How can a small protein cover a long, oily stretch of helices while accommodating the charged and polar groups scattered along it? That is the problem posed by this site on a BadM/Rrf2 family transcriptional regulator from Paenibacillus.

Target sequence: MTTIRKPCPPSFRTFGLAIQALVVLASNEHTCPSCTIADQLQSEATLLRKILATLARASLIETREGRDGGYRLLRPAEQITLAEVYQALQISEELGRSMEEATGSHPFGIMMQGVFASLVAELDESTMKVLEKHTIAELISRA

The binder is a 65-residue miniprotein that meets the target with two helices.

Starting binder: MSDKEKYKELLRIKRGFNAGQEALLPMLIEALKAGDSKGFNATADDMDRVFAEFLQKKKELAEAP

A model of the two together, with the target as the first chain:
Amino acid sequence: MTTIRKPCPPSFRTFGLAIQALVVLASNEHTCPSCTIADQLQSEATLLRKILATLARASLIETREGRDGGYRLLRPAEQITLAEVYQALQISEELGRSMEEATGSHPFGIMMQGVFASLVAELDESTMKVLEKHTIAELISRA
Amino acid sequence: MSDKEKYKELLRIKRGFNAGQEALLPMLIEALKAGDSKGFNATADDMDRVFAEFLQKKKELAEAP
Repeated sequence: MTTIRKPCPPSFRTFGLAIQALVVLASNEHTCPSCTIADQLQSEATLLRKILATLARASLIETREGRDGGYRLLRPAEQITLAEVYQALQISEELGRSMEEATGSHPFGIMMQGVFASLVAELDESTMKVLEKHTIAELISRA
Repeated sequence: MSDKEKYKELLRIKRGFNAGQEALLPMLIEALKAGDSKGFNATADDMDRVFAEFLQKKKELAEAP
């Protein structure tokens, strides 16, 4: 059983696709199959499904099974901040995970761990402050 | 490189990475607000490249003699 998927590799391009997918879902009152979302975004279907699985694991969307299956928002678009989408994709956590390869009891590894932990914290604080001011709903009404 | 020199270089690399991301994030947000998909993707690719460059420099510094 593979209903829980690995997180997508973190990237800012993936962040953009995740936002666009949520905008598509916010524009529909019903569940939306992944193929419909992929068509509207002109996105490769395999990548989009990985992104949707990540958003579902973060409780931003739900999956529905069966004939009328697909995805829909768990909360109104007005309540979903861009900061929550950023957190769901674990972009800063991926950088922190890469630091584990440099850690150990070696003195340089310990120093690197401290610098990278500081970097991850600074990135998260700065990014979250900006993104928490914006919601998915704001992007629906543009233009 | 001594551990002290490696530490100083790591701090320099960290500051460069932070400065790069701090410059790019506002551009990313502006592209989202403007509905500028091409601008968003270009900025996102630059942010991803800065991440990749940082990880590569980290690896090179960890392997330095």

All structures here, and all judgments of whether binding rises, falls or holds, are computed rather than measured. Each design makes one substitution in the template, meaning the best binder so far.

## Design 1: I29L

Does I29L weaken the interaction between binder and target?

Result: No, the predicted interaction is essentially unaffected. On binder helix 1, I29 rests against the target's L131 and H134. Leucine only grazes these, along with target L82 and V130, so a close fit here appears dispensable. The template keeps I29.

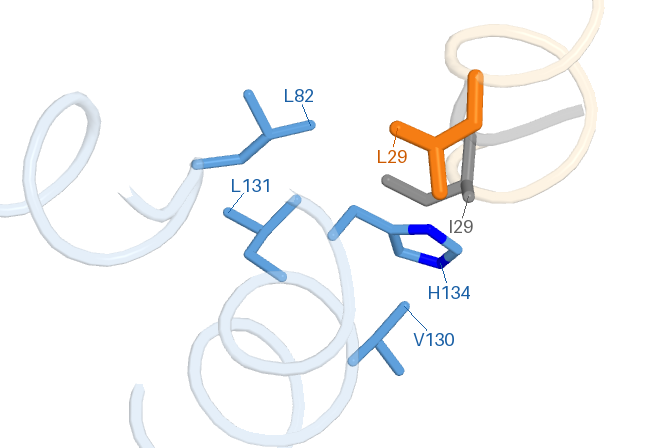
I29L, with the old side chain gray, the new one orange, and target L82, V130, L131 and H134 blue. The close-ups each come from a single predicted structure, whose polar contacts are dashed; the description keeps to bonds found in a majority of the models.

## Design 2: F40E

Would ordering F40E give me a better binder than I have now?

Result: No, a far worse binder is predicted. F40, on helix 2, lies against target G16. The glutamate variant has no reliably modelled placement, so its contacts are unknown. One plausible cost is burying a charge against glycine, which has no side chain to compensate it. The template is unchanged.

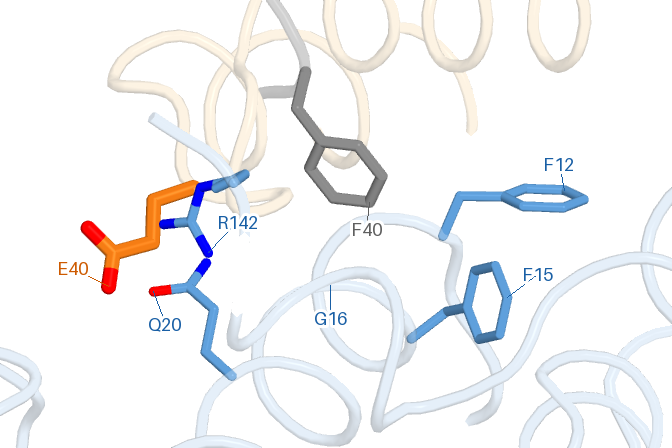
F40E, overlaid on the template's pose, near target F12, F15, G16 and Q20.

## Design 3: D48A

Is binding preserved, improved or reduced following D48A?

Result: Preserved, in the prediction. D48, on helix 2, touches target S11 and F12 and hydrogen-bonds to the backbone of F12 and R13. Alanine merely brushes target C8, and binder L28 loses contact with target F15. The contacts do not explain why these losses are tolerated. D48 stays.

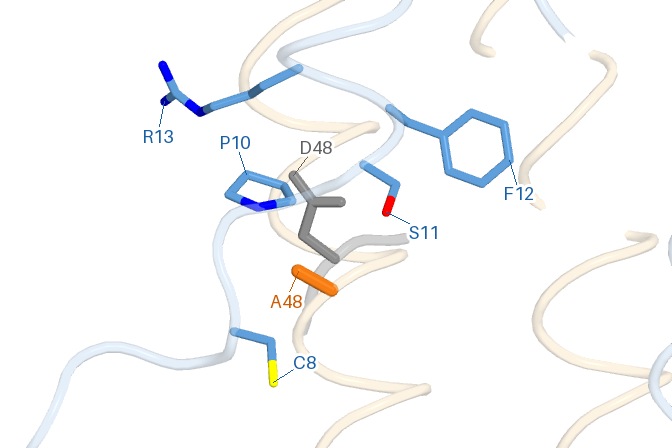
D48A beside target C8, S11, F12 and R13.

## Design 4: K14F

Does K14F weaken the interaction?

Result: No, the modelled interaction tightens. On helix 1, K14 lies against target V115 and L119 and forms a salt bridge with E122. Phenylalanine retains only the L119 contact, and binder L10 parts from target M112. A nonpolar side chain may suit the surroundings of L119 well enough to outweigh those losses. K14F enters the template.

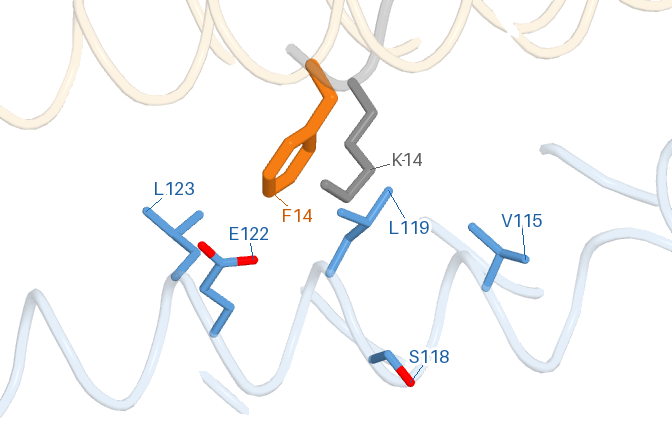
K14F beside target V115, L119 and E122.

## Design 5: L55H

Would L55H give me a better binder?

Result: No, an equivalent binder is expected. L55, on helix 2, hardly reaches target S98, whereas histidine hydrogen-bonds to it and leans on target L95. Binder F14 also gains target L123, and binder K58 gains M99. The added contacts may only repay the cost of taking histidine out of water. The template keeps L55.

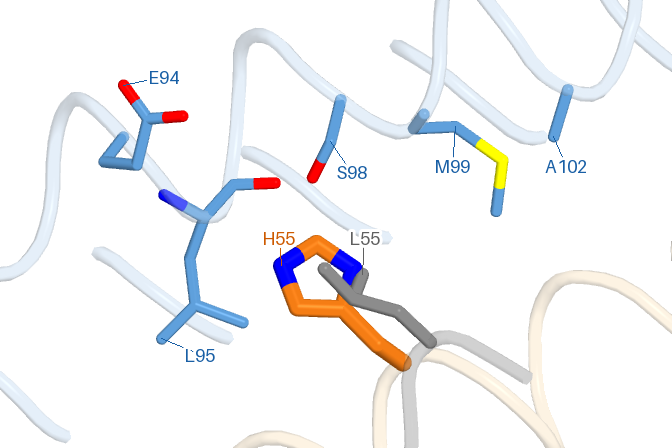
L55H beside target L95, S98 and M99.

## Design 6: F14V

Is binding preserved, improved or reduced following F14V?

Result: Predicted binding is preserved. Valine keeps phenylalanine's contact with target L119 and adds F116, while binder L10 and K58 pick up target M112 and M99, respectively. This suggests that position 14 benefits from hydrophobic character without needing an aromatic ring. F14 stays.

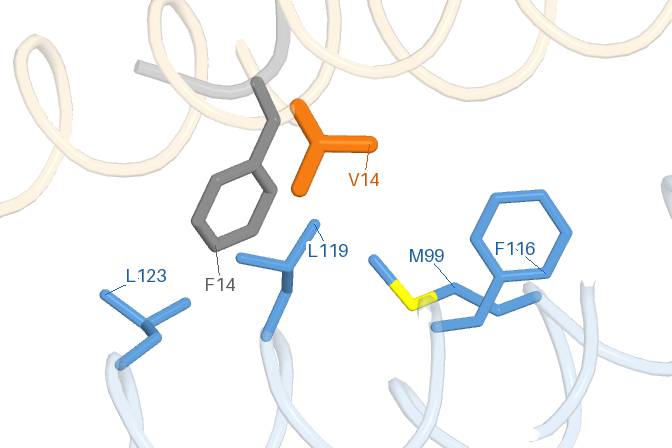
F14V beside target F116, L119 and L123.

## Design 7: F51Y

Does F51Y loosen the binder's hold on the target?

Result: No, the computed interaction is about the same. Either ring sits against target L95 from helix 2, and the added hydroxyl finds no target partner. A hydrogen bond appears elsewhere, between the backbone of binder K33 and target R142, without evident benefit. The template is unchanged.

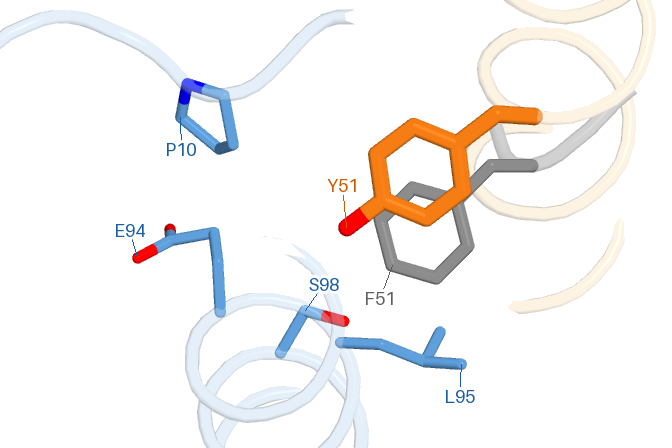
F51Y beside target P10, E94, L95 and S98.

## Design 8: N18K

Would ordering N18K give me a better binder?

Result: Yes, a better binder is predicted. In the template, N18 on helix 1 touches target L123. Lysine keeps that contact and extends along target E122 to form a salt bridge. Binder D3 also meets target M111, and binder E22 hydrogen-bonds to target S126. Longer reach and complementary charge may both help. N18K is carried forward.

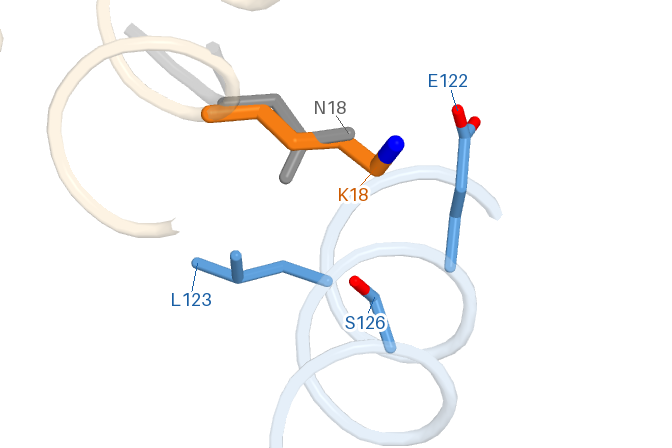
N18K beside target E122, L123 and S126.

## Design 9: M47R

Does M47R preserve, improve or reduce binding?

Result: Modelled binding is preserved. Arginine, like methionine, lies against target F12 from helix 2, probably using its nonpolar stem. Binder L55, K58 and A62 gain contacts with target A102, T103 and H106, respectively, while binder L28 and L32 lose target F15 and Q20. These shifts may cancel. M47 stays.

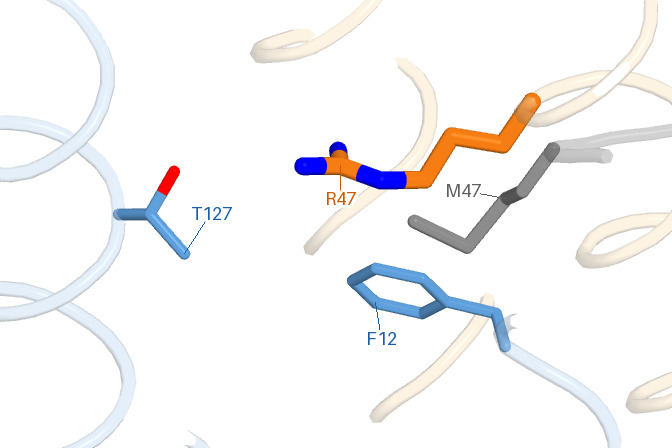
M47R beside target F12 and T127.

## Design 10: L25T

Does L25T weaken the interaction?

Result: Yes, it weakens the predicted interaction. L25, on helix 1, spans target T127, V130 and L131, while threonine reaches only V130. Lost contact need not be the cause: threonine also brings a hydroxyl to a largely nonpolar patch, and its branching near the backbone suits helices poorly. The template keeps L25.

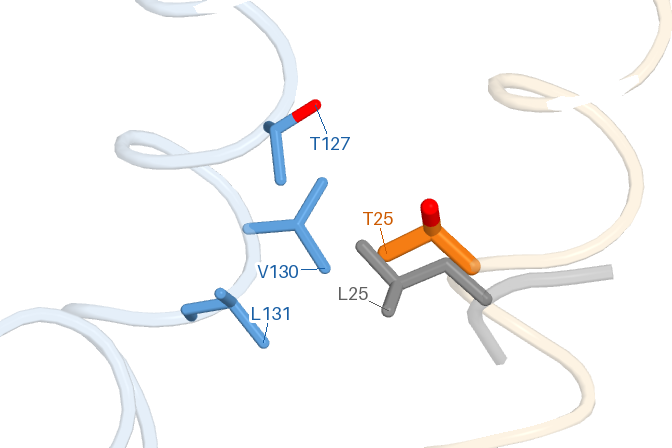
L25T beside target T127, V130 and L131.

## Design 11: A44W

Would A44W give me a better binder than the template?

Result: No, a worse binder is expected. A44, on helix 2, nestles against target F12 and R13. Tryptophan contacts F12, F15 and G16 instead, while binder L28 and L32 lose target F15 and Q20. The bulky ring seems to wedge neighboring surfaces apart. A44 stays.

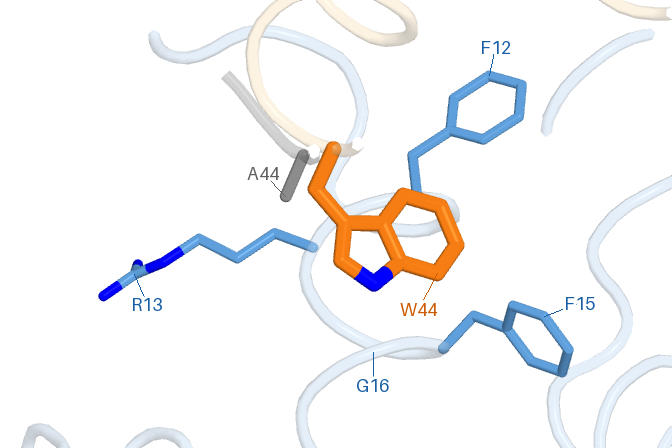
A44W beside target F12, R13, F15 and G16.

## Design 12: F51Q

Is binding preserved, improved or reduced following F51Q?

Result: Improved, as computed. In this template, F51 touches target P9, P10 and L95. Glutamine retains only L95, which binder L55 now also reaches. A slimmer, flexible side chain may let helix 2 settle better than either aromatic ring does, though the contacts alone do not establish this. F51Q joins the template.

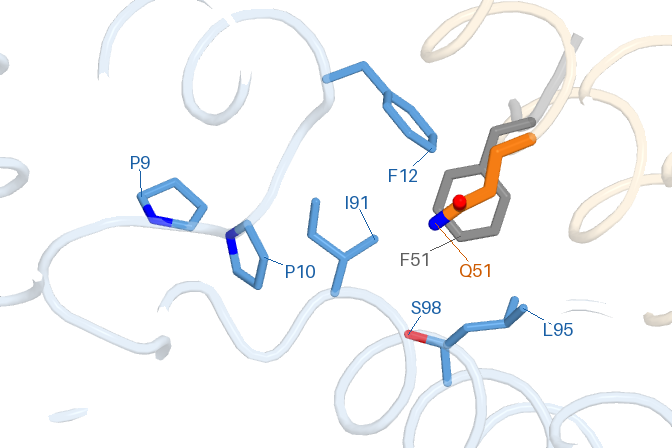
F51Q beside target P9, P10 and L95.

## Design 13: F40A

Does F40A weaken the interaction?

Result: No, the predicted interaction tightens. Alanine gives up the ring's contact with target G16 and just skims Q20. Binder S37 and N41 now hydrogen-bond to target Q20, while target R13 loses its hydrogen bond to N41 and its contact with binder A44. Removing bulk, without adding glutamate's charge, probably lets helix 2 reseat. F40A is carried forward.

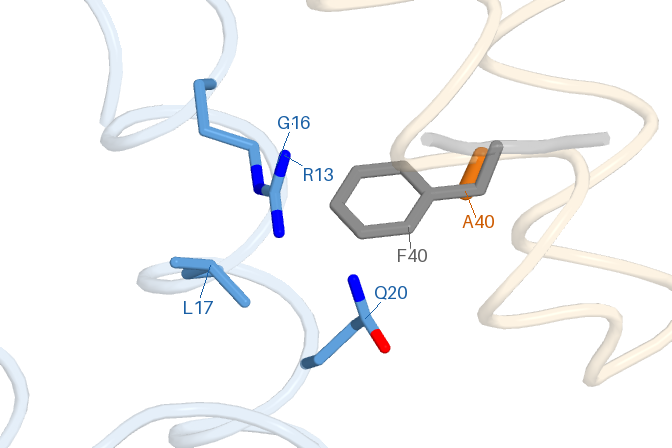
F40A beside target R13, G16 and Q20.

## Design 14: L55I

Would ordering L55I give me a better binder?

Result: No, the prediction is an equivalent binder. Both isomers rest against target L95 and S98, and binder D3 gains a distant contact with target M111. This spot appears indifferent to where the side chain branches. L55 stays.

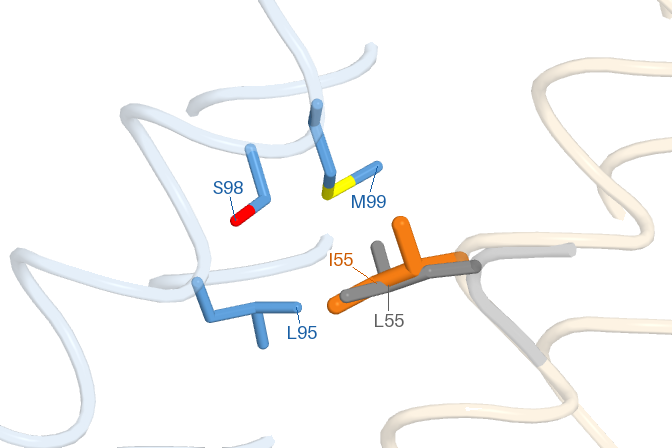
L55I beside target L95, S98 and M99.

## Design 15: L25A

Is binding preserved, improved or reduced following L25A?

Result: Preserved, according to the model. Alanine loses leucine's contacts with target T127, V130 and L131 and makes no lasting ones itself. Binder D3 and Q21 gain target M111 and L123, perhaps compensating. Since a smaller residue is tolerated, threonine's penalty more likely reflects polarity or shape. The template keeps L25.

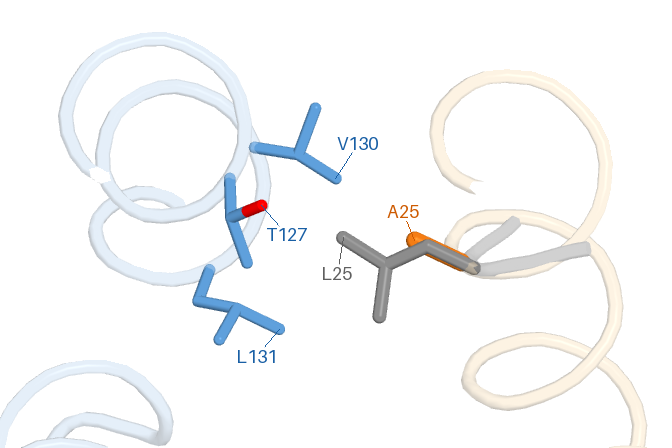
L25A beside target T127, V130 and L131.

## Design 16: L55Q

Does L55Q weaken the interaction?

Result: No, the modelled interaction is essentially unaffected. Glutamine trades leucine's packing against target L95 and S98 for a hydrogen bond to S98, and binder F54 gains target F116. As with histidine, a polar contact seems to serve as well as a nonpolar one. L55 stays.

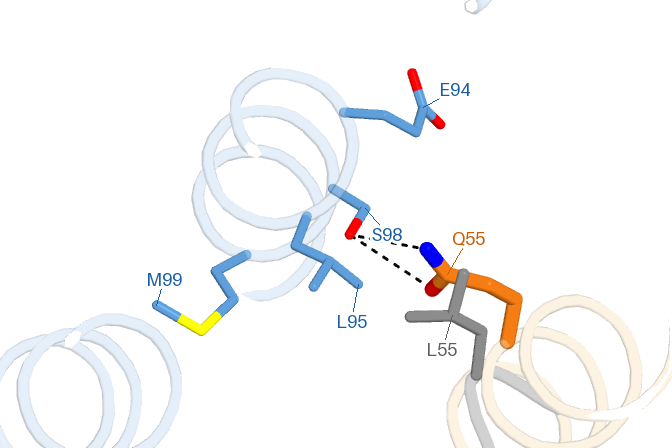
L55Q beside target E94, L95, S98 and M99.

## Design 17: K18Y

Would K18Y give me a better binder than I have now?

Result: No, an equivalent binder is predicted. Tyrosine still lies along target E122 and L123 but forms no salt bridge. It hydrogen-bonds to target S126, which binder E22 releases. Reach and some polar pairing may therefore matter more than positive charge itself. The template keeps K18.

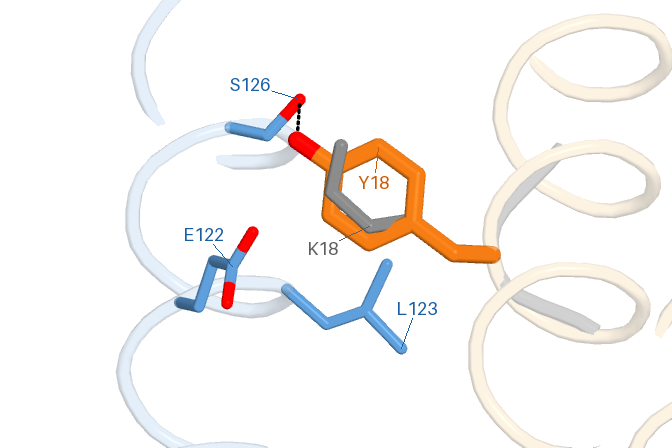
K18Y beside target E122, L123 and S126.

## Design 18: A44T

Is binding preserved, improved or reduced following A44T?

Result: Computed binding is preserved. Threonine touches target F12 as alanine does, and binder Q21 now reaches F12 too. The position apparently has room for modest growth, although tryptophan fares worse in an earlier template. A44 stays.

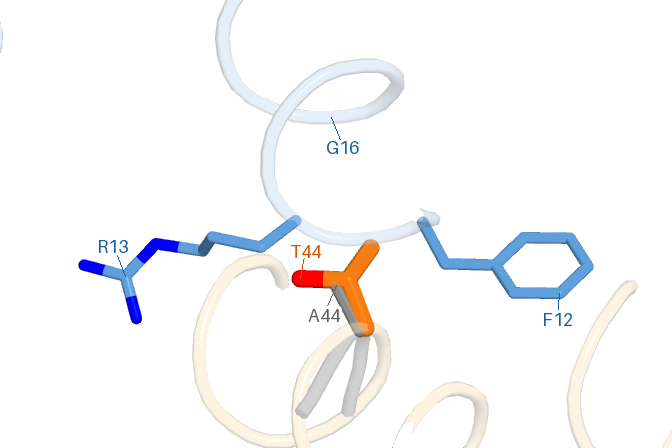
A44T beside target F12, R13 and G16.

## What does this target want from a binder?

The best design overall combines K14F, N18K, F40A and F51Q. It is predicted to bind far better than the starting binder, with a confidently modelled interface.

Final binder: MSDKEKYKELLRIFRGFKAGQEALLPMLIEALKAGDSKGANATADDMDRVQAEFLQKKKELAEAP

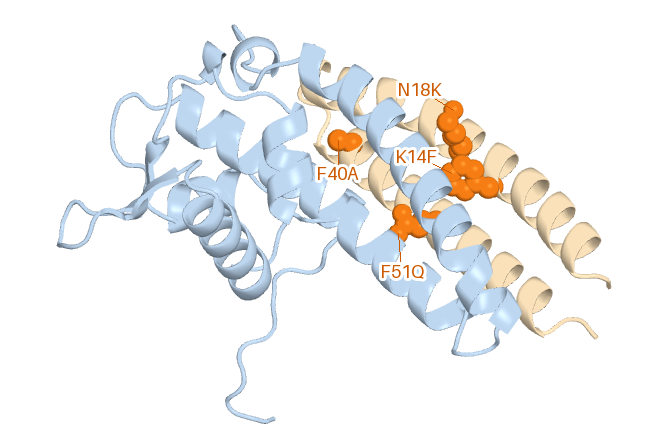
The final complex, with the target pale blue, the binder pale orange and side chains that differ from the start as orange spheres.

The predictions favor a hydrophobic face on helix 1. Binder Y7, L10, L11, F14 and F17 cover the target patch around V115, F116, L119 and L123, and binder L25, L28 and L32 continue the strip toward target V130, F15 and I19. Position 14 does better with phenylalanine or valine than with lysine. Position 18 favors a long side chain that reaches target E122 and makes a polar contact.

On helix 2, the predictions favor restraint in size: alanine at 40, where neighboring S37 and N41 can then bond to target Q20, a small residue at 44 against target F12, and glutamine over an aromatic ring at 51. Binder D45 pairs with target R13, though its contribution is untested. Binder positions 29, 47, 48 and 55 tolerate the substitutions tried. The choices predicted to harm binding are tryptophan at 44, threonine at 25 and, above all, glutamate at 40.